The target is YbeY, an endoribonuclease from a Synergistales bacterium; the chain used here may be one domain of it. YbeY proteins are widespread in bacteria and take part in ribosomal RNA maturation. The binder is a nanobody, a single antibody domain that usually meets its target through three loops, CDR1, CDR2 and CDR3. Residues are counted sequentially along each chain, so the numbers do not follow an antibody numbering scheme.

Target sequence: MEISLDVSGEEQVELAMGKPCPLEELRDLAHKIINKELNELVNGENDIKSIEVSLTFVGPDEIRELNREYRDTDEPTDVLSFPLWEGENGRFVVPSSDWGEIALGDIVICPNVVAEFAEKFGKRPEDELMLIYVHGLLHLLGYDHATPEEEAVMWRKQAEYLSKGEGDI

Starting nanobody sequence: EVQLLESGGGLVQPGGSLRLSCAASGRTSGIRIMAWFRQAPGKERELVSEISFLGRTNYADSVKGRFTISRDNSKNTLYLQMNSLKPEDTAVYYCNAKRGYAGDETSYWGQGTLVTVSS

Predicted complex (target, then binder):
Amino acid sequence: MEISLDVSGEEQVELAMGKPCPLEELRDLAHKIINKELNELVNGENDIKSIEVSLTFVGPDEIRELNREYRDTDEPTDVLSFPLWEGENGRFVVPSSDWGEIALGDIVICPNVVAEFAEKFGKRPEDELMLIYVHGLLHLLGYDHATPEEEAVMWRKQAEYLSKGEGDI
Amino acid sequence: EVQLLESGGGLVQPGGSLRLSCAASGRTSGIRIMAWFRQAPGKERELVSEISFLGRTNYADSVKGRFTISRDNSKNTLYLQMNSLKPEDTAVYYCNAKRGYAGDETSYWGQGTLVTVSS
């Protein structure tokens, strides 16, 4: 199964964080996460040959406008996810065998807000970016944190994927 | 409070073309996905194609390369260009719009437009 990450606005990362967008790491994570999670969701019983995810980096004003229009919240945020395969209950709708190529949806990240959170909580900006990105990917796959149980699953998955092989800290 | 009105259906010969339109009215801000579904006689309704507000598209394999979904945001209108039509494309075609964000999303449907592909 082929996985592509379509990235735009990567200059916003350097403007906000002083470092280039870590494109290779983002693509590796997308490949790892989507392969594992989608395999579990479909039980290997579909013919999906390729998956596309869109990642767009934007400034604070632009993400504020999106947050207001689609979430009725007039303030900047660090990430918004816009899944295309979501059922009425918010769960991932597994594509039928008639869908060999699918777009999962869009992740929109504001690196300025990410950098503010990293500074506030004493974290490196690049580590916070990776956390927020994984969070956005899991949302495209129907994970949520509306209940304590869902929140625990979400945090466990994020920790699993962000482990650097020395995850036995 | 979103109203969807489809048009453009009709009778066409195999290999022909039709262009469906869906005009959205009412509270159209916050529509994040618009889609075309179809339902053939005796079959379940199926997703044909969808488009996000960011222009990202999905197509069922059976229509890929023949159908093109598009959206004109200034007119709040969804289109489906249907080329190389086949008898198996015969169905009632429904416009669908999803307004809002995950967990608080509302789905709206049009009444449908009939497409018949027959010689």

The site on YbeY combines greasy and acidic surface. Helix residues Leu66 and Tyr70 lie near strand residue Phe82 and loop residue Leu84, while Trp85 and Trp99 offer broad aromatic faces. Around them sit the acids Asp6, Glu52, Glu86, Asp98, Glu101 and Asp106, with Arg71 as a positive exception.

In the starting nanobody, Arg56 of CDR2 forms salt bridges with target Asp6, Glu52 and Asp106. Phe53 packs against Leu66, Tyr70 and Phe82. Arg32 of CDR1 pairs with Glu86, and in CDR3 Lys98 hydrogen-bonds to the backbone of Glu86 while Tyr101 covers Arg71, Ser81 and Phe82. Framework residues Leu47, Ala60, Asp61 and Lys64 hold the edge around Trp99.

The structures are predicted, and every verdict on binding is likewise computed, from how a structure prediction model rates the interface; nothing here is measured. Each edit is made on the working design, the best so far, which at first is the starting nanobody.

## Trial 1: Gly100Tyr

Gly100Tyr, in CDR3, is a far poorer predicted binder than the working design, which stays unchanged. Gly100 makes only slight contact with target Tyr70. With tyrosine there, the model no longer settles on a pose it trusts, so no new contacts can be read. The likely problem is size: a bulky ring replaces a residue with no side chain.

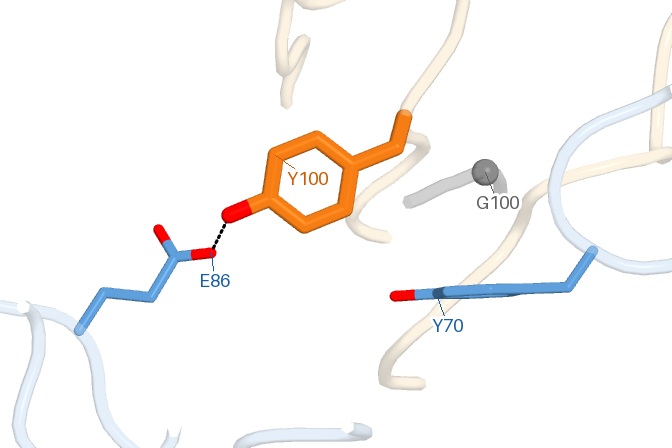
Gly100Tyr, with the old side chain in gray, the new one in orange and target residues Tyr70 and Glu86 in blue. Dashes in these pictures mark polar contacts in a single prediction; the text counts only contacts that most of the models share.

## Trial 2: Gly30Val

Gly30Val is made in CDR1. The result is a far poorer predicted binder, and the edit is dropped. Gly30 sits lightly beside target Glu69 and Tyr70, and valine leaves the model without a dependable pose. Added bulk in a close-fitting spot is a plausible cause, though without a pose it cannot be checked.

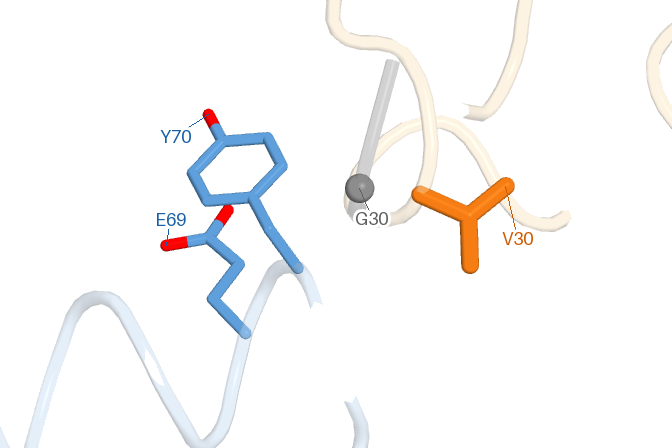
Gly30Val laid onto the earlier design's pose, near target residues Glu69 and Tyr70.

## Trial 3: Lys98Arg

Changing CDR3 residue 98 by Lys98Arg gives a far poorer predicted binder, so lysine stays. Both side chains hydrogen-bond to the backbone of target Glu86, and both are positive, yet the nanobody shifts on the target. Arginine's larger head group may not fit where lysine does; the listed contact alone does not explain so large a drop.

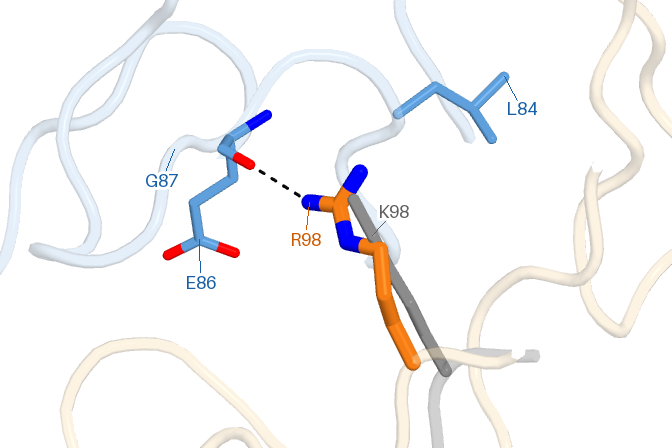
Lys98Arg beside target residues Leu84, Glu86 and Gly87.

## Trial 4: Phe53Leu

The edit in CDR2 is Phe53Leu. It is a poorer predicted binder than the working design, which keeps its phenylalanine. Phe53 packs on target Leu66, Tyr70 and Phe82; leucine keeps the last two and loses Leu66. Neighboring Ser52 gains packing on Leu84 and a hydrogen bond to Asp106, but these do not make up the difference. The smaller, non-aromatic side chain probably covers less of the greasy patch.

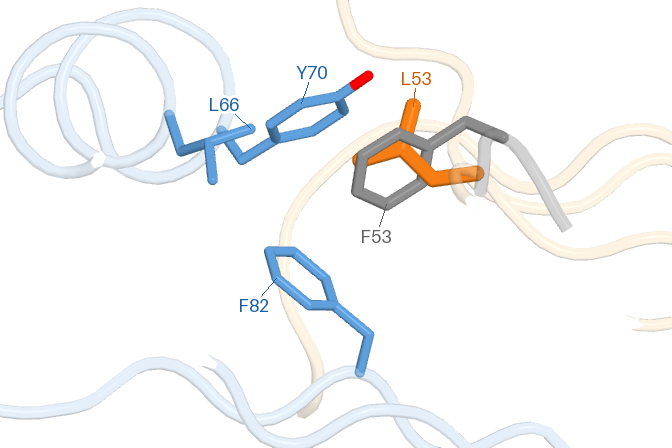
Phe53Leu against target residues Leu66, Tyr70 and Phe82.

## Trial 5: Tyr101Arg

With Tyr101Arg in CDR3, the nanobody is a poorer predicted binder, and the edit is not kept. Tyr101 packs on target Arg71, Ser81 and Phe82 and hydrogen-bonds to the backbone of Ser81. Arginine loses all of this and ends up near Arg71, where two positive charges should repel. Elsewhere, Ser52 reaches Leu84 and Asp106 and Leu54 packs on Phe82, but Phe53 loses Leu66 and Lys98 loses its hydrogen bond to Glu86.

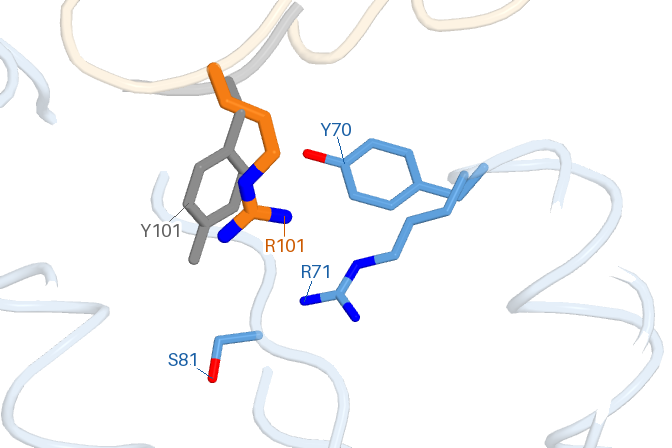
Tyr101Arg, with the old binder laid onto the new pose, near target residues Tyr70, Arg71 and Ser81.

## Trial 6: Tyr59Thr

Tyr59Thr, at the end of CDR2, is an equivalent predicted binder, and the working design is left as it is. Tyrosine only grazes target Trp99, and so does threonine. With so little contact on either side of the edit, a neutral result is unsurprising.

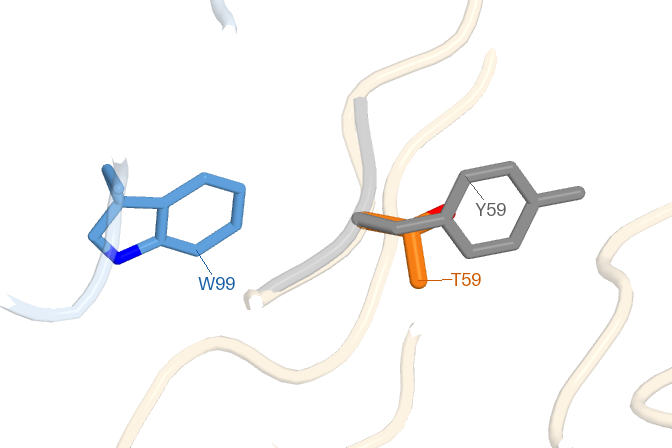
Tyr59Thr beside target residue Trp99.

## Trial 7: Ile31Thr

In CDR1, the edit is Ile31Thr. The outcome is a poorer predicted binder, so isoleucine remains. Both residues touch target Tyr70 only lightly, and no other contact change is seen. The contacts therefore do not explain the loss, although swapping a greasy side chain for a more polar one may contribute.

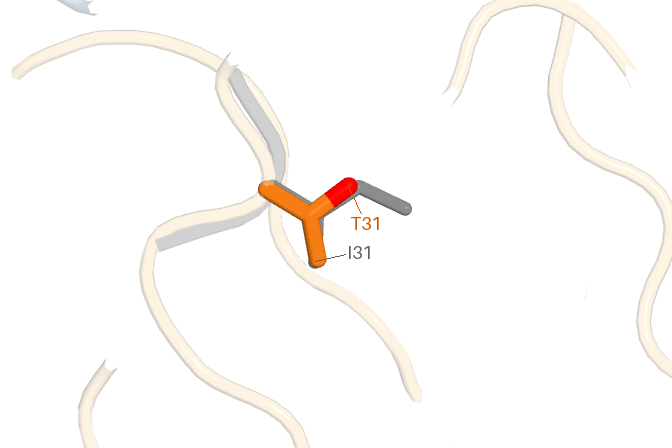
Ile31Thr in CDR1, with no target residue close enough to be drawn.

## Trial 8: Gly103Arg

Gly103Arg places a long, positive side chain in CDR3. It is a far poorer predicted binder, and the working design keeps glycine. Gly103 has no steady contact with the target, and the arginine version has no pose the model trusts. Acidic Glu86 and Asp144 lie nearby, so charge alone might seem to favor arginine; its size is the likelier difficulty.

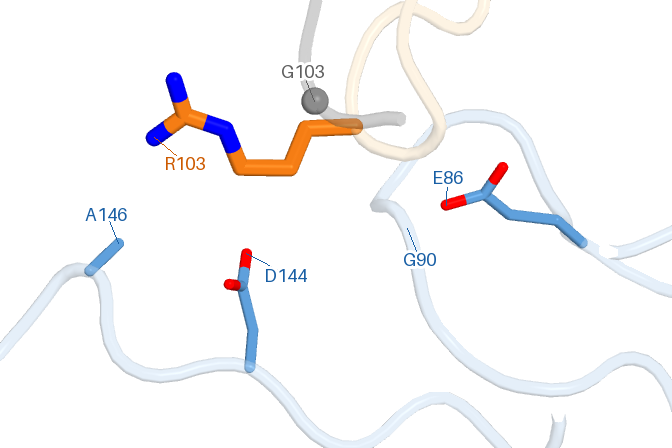
Gly103Arg laid onto the earlier design's pose, near target residues Glu86, Gly90, Asp144 and Ala146.

## Trial 9: Phe53Pro

Phe53Pro returns to the CDR2 position that packs on Leu66, Tyr70 and Phe82. It is a better predicted binder than the working design and is carried forward. Proline keeps Tyr70 and Phe82 but gives up Leu66. Ser52 now packs on Leu84 and hydrogen-bonds to Asp106, and Leu54 packs on Phe82; in exchange, Arg32 loses Tyr70 and Tyr101 loses its packing on Ser81. Leucine brings the same Ser52 gains with a poorer result, so these contacts do not fully explain why proline does well.

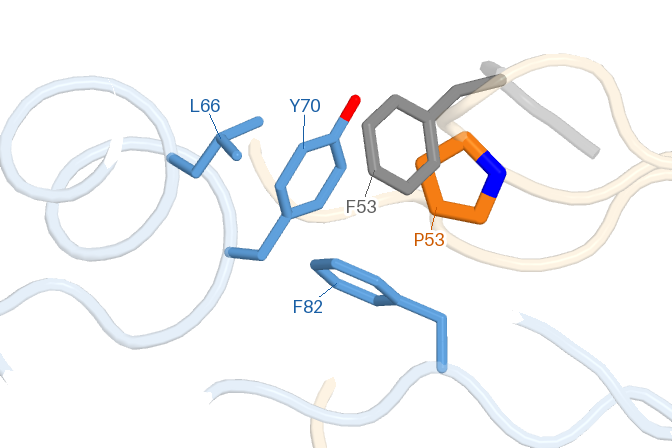
Phe53Pro against target residues Leu66, Tyr70 and Phe82.

## Trial 10: Ser52Phe

Next to the new proline, the edit is Ser52Phe. This is a far poorer predicted binder, so serine stays. Ser52 packs on target Leu84 and hydrogen-bonds to Asp106. Phenylalanine cannot form that hydrogen bond and is much larger, and the model finds no reliable pose for it. Either property could be at fault.

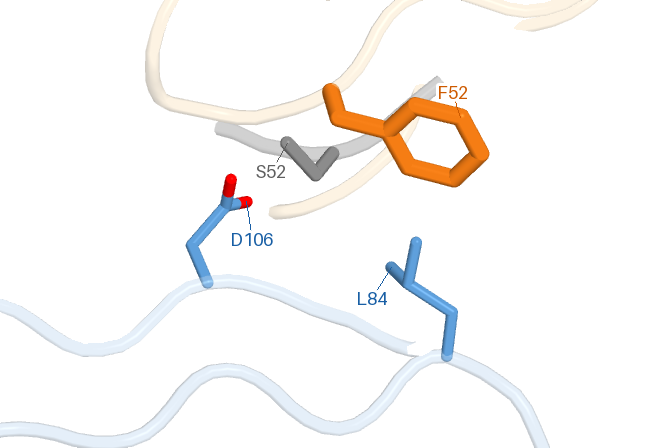
Ser52Phe near target residues Leu84 and Asp106.

## Trial 11: Tyr101Asn

Tyr101Asn is tried in CDR3, and as a predicted binder it is on a par with the working design, which is retained. Tyrosine packs on target Arg71 and hydrogen-bonds to the backbone of Ser81; asparagine instead hydrogen-bonds to Arg71. Arg56 also loses its salt bridge with Asp106. A neutral polar side chain avoids the like charge that arginine brings here, which may be why this edit costs nothing overall.

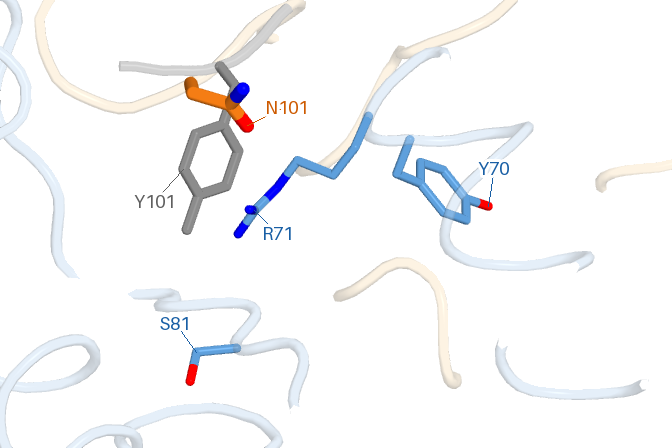
Tyr101Asn near target residues Tyr70, Arg71 and Ser81.

## Trial 12: Ala102His

Ala102His, also in CDR3, is a better predicted binder and joins Phe53Pro in the working design. Ala102 barely meets target Asp144, whereas histidine hydrogen-bonds to Glu86. Tyr101 packs on Ser81 again, while Glu46 comes close to Asp98, an unfavorable pairing of like charges. The gain probably comes from a polar side chain long enough to use an acid that alanine cannot.

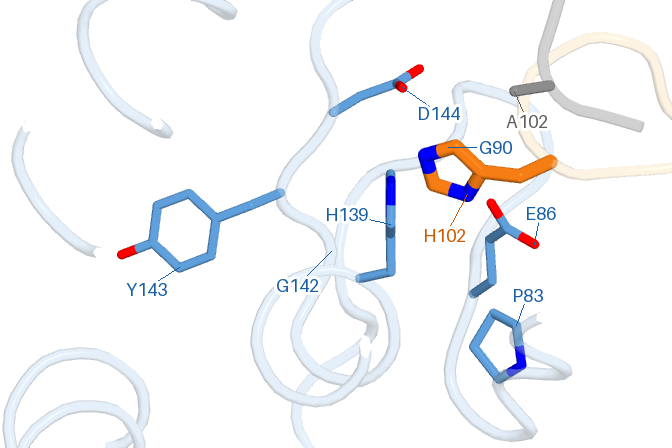
Ala102His among target residues Pro83, Glu86, Gly90, His139, Gly142, Tyr143 and Asp144.

## Trial 13: Lys98Ala

Lys98Ala removes most of the side chain at this CDR3 position. The edited nanobody is a far poorer predicted binder, and lysine is kept. The hydrogen bond to the backbone of Glu86 goes, with nothing steady in its place. Arg32 also loses its salt bridge with Glu86 and its hydrogen bond to the Pro83 backbone, and drifts toward the like-charged Arg71. Losing a positive, hydrogen-bonding side chain beside an acid is a reasonable explanation.

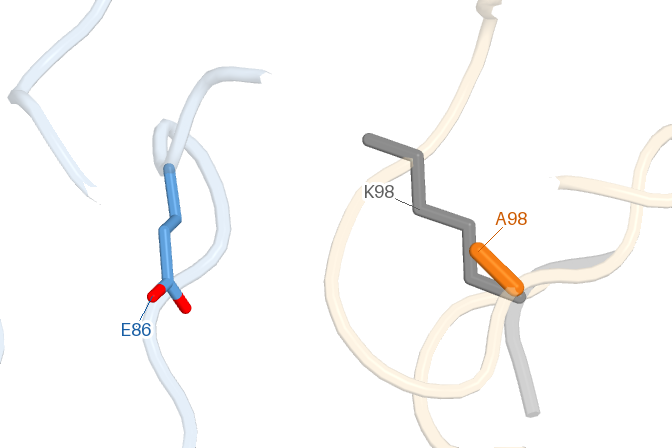
Lys98Ala beside target residue Glu86.

## Trial 14: Ser52Lys

At the CDR2 serine, the edit is Ser52Lys. It is a far poorer predicted binder, and the working design does not change. The serine packs on Leu84 and hydrogen-bonds to Asp106; with lysine, no trustworthy pose emerges. A positive charge should suit Asp106, so the side chain's size is the likelier obstacle, as it may be for phenylalanine.

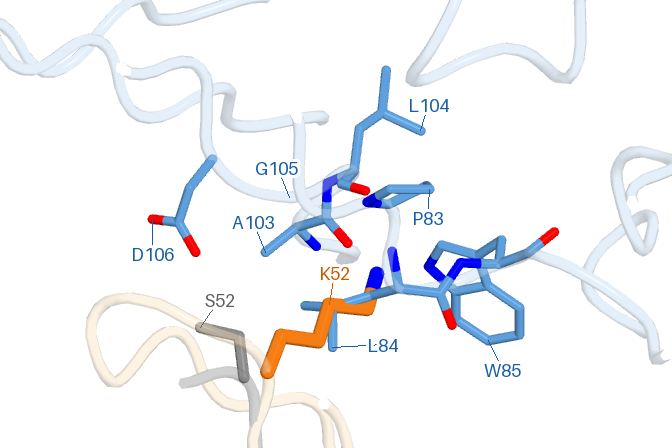
Ser52Lys laid onto the earlier design's pose, near target residues Pro83, Leu84, Trp85, Ala103, Leu104, Gly105 and Asp106.

## Trial 15: Ile31Met

Ile31Met, in CDR1, yields a predicted binder level with the working design, and isoleucine is retained. Either side chain only brushes target Tyr70. Methionine is greasy like isoleucine, which fits the even result where the more polar threonine does worse.

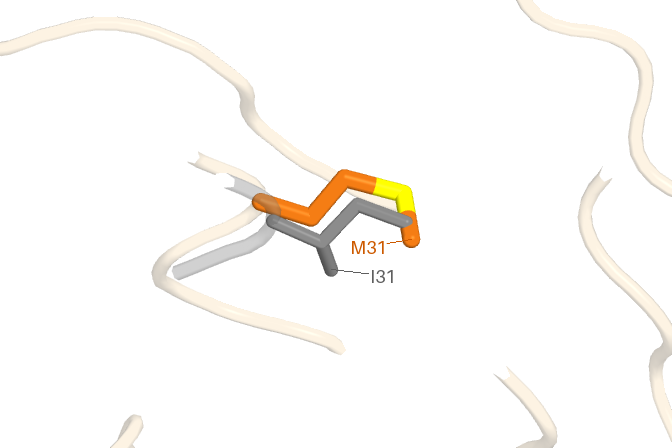
Ile31Met in CDR1, with no target residue close enough to be drawn.

## Trial 16: Arg56Tyr

The CDR2 edit Arg56Tyr is a far poorer predicted binder, so arginine stays. Arg56 forms salt bridges with target Asp6, Glu52 and Asp106 and hydrogen-bonds to Ser54. Tyrosine keeps only a hydrogen bond to Glu52, plus packing on Glu52, Ser54 and Ala103. An uncharged ring cannot replace a positive charge shared among three acids.

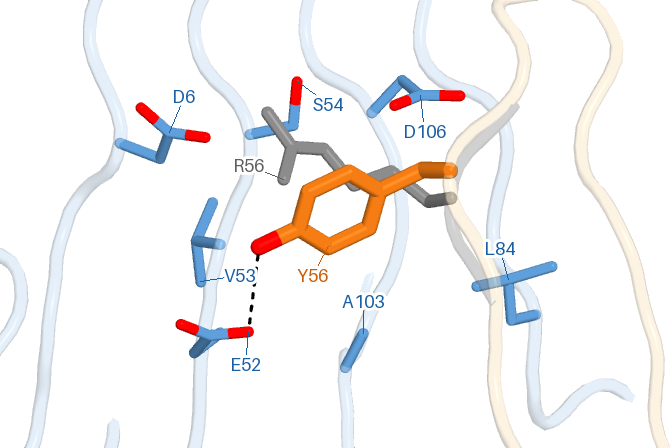
Arg56Tyr among target residues Asp6, Glu52, Val53, Ser54, Leu84, Ala103 and Asp106.

## Trial 17: Ile51Tyr

Ile51Tyr, at the start of CDR2, is a far poorer predicted binder and is set aside. Ile51 has only slight contact with target Leu84, and tyrosine has none that lasts. So small a change at the interface does not account for the size of the drop; the bulkier ring may instead disturb the loop itself.

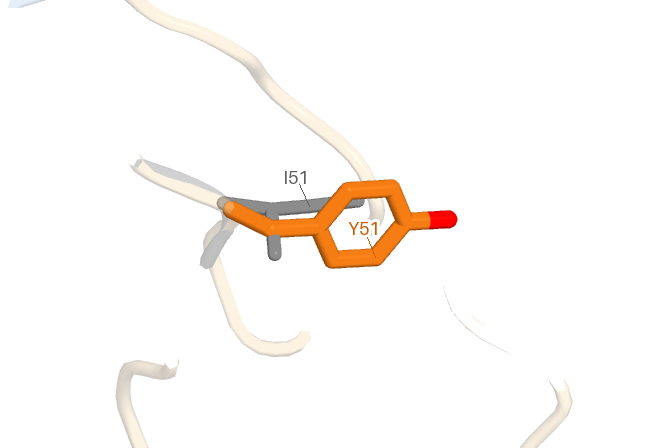
Ile51Tyr in CDR2, with no target residue close enough to be drawn.

## Trial 18: Arg32Asn

Arg32Asn swaps a charged CDR1 side chain for a shorter, neutral one. It is a better predicted binder and enters the working design. Arg32 packs on target Phe82, hydrogen-bonds to the Pro83 backbone and pairs with Glu86; asparagine only skims Tyr70 and Phe82. In return, His102 packs on Ser81 and the backbone of Gly103 hydrogen-bonds to Glu86. The smaller side chain may leave CDR3 more room to settle, but that is an inference.

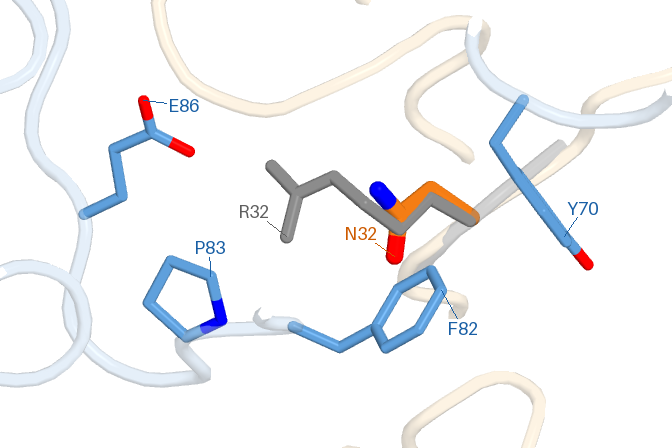
Arg32Asn near target residues Tyr70, Phe82, Pro83 and Glu86.

## The final design

The last working design is the best overall: the starting nanobody with Arg32Asn/Phe53Pro/Ala102His. It is a far better predicted binder than the start, and its modelled interface is confident.

Final nanobody sequence: EVQLLESGGGLVQPGGSLRLSCAASGRTSGINIMAWFRQAPGKERELVSEISPLGRTNYADSVKGRFTISRDNSKNTLYLQMNSLKPEDTAVYYCNAKRGYHGDETSYWGQGTLVTVSS

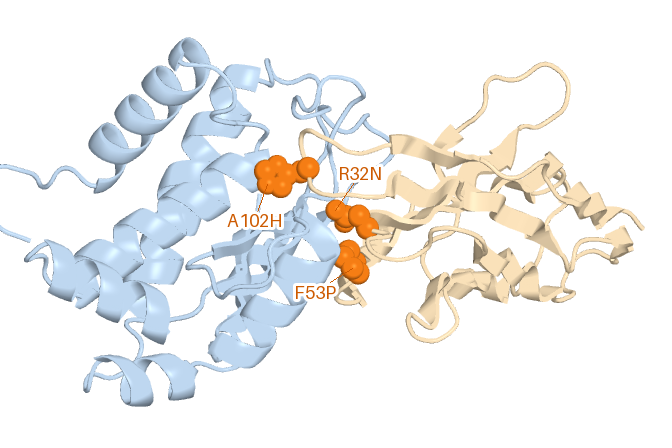
The whole final complex, with the target in pale blue, the binder in pale orange and the side chains that differ from the start as orange spheres.

## What this target wants from a binder

The predictions favor a positive side chain at the center of CDR2, where Arg56 meets Asp6 and Glu52. They also favor lysine specifically at position 98, beside Glu86: alanine and even arginine do far worse. Position 52 calls for something small and polar against Leu84 and Asp106, since phenylalanine and lysine both fail.

At position 53, proline against Tyr70 and Phe82 is preferred to phenylalanine, and phenylalanine to leucine, for reasons the contacts leave partly open. Near Arg71, position 101 accepts tyrosine or asparagine but not a positive charge. Position 102 gains from histidine, which in the final model packs on Ser81, Pro83 and His139. At position 32, a short neutral side chain beats a charged one, even at the cost of a salt bridge: a strong contact is not always worth keeping if its loss lets neighbors improve. Position 31 seems to prefer a greasy side chain.

What the predictions disfavor most is bulk at glycines 30, 100 and 103 and at Ile51, although only one replacement is tried at each. The framework contacts around Trp99, from Leu47, Ala60 and Asp61, and the Lys64 salt bridge with Glu101 persist from start to finish but are never tested, so their importance remains an assumption.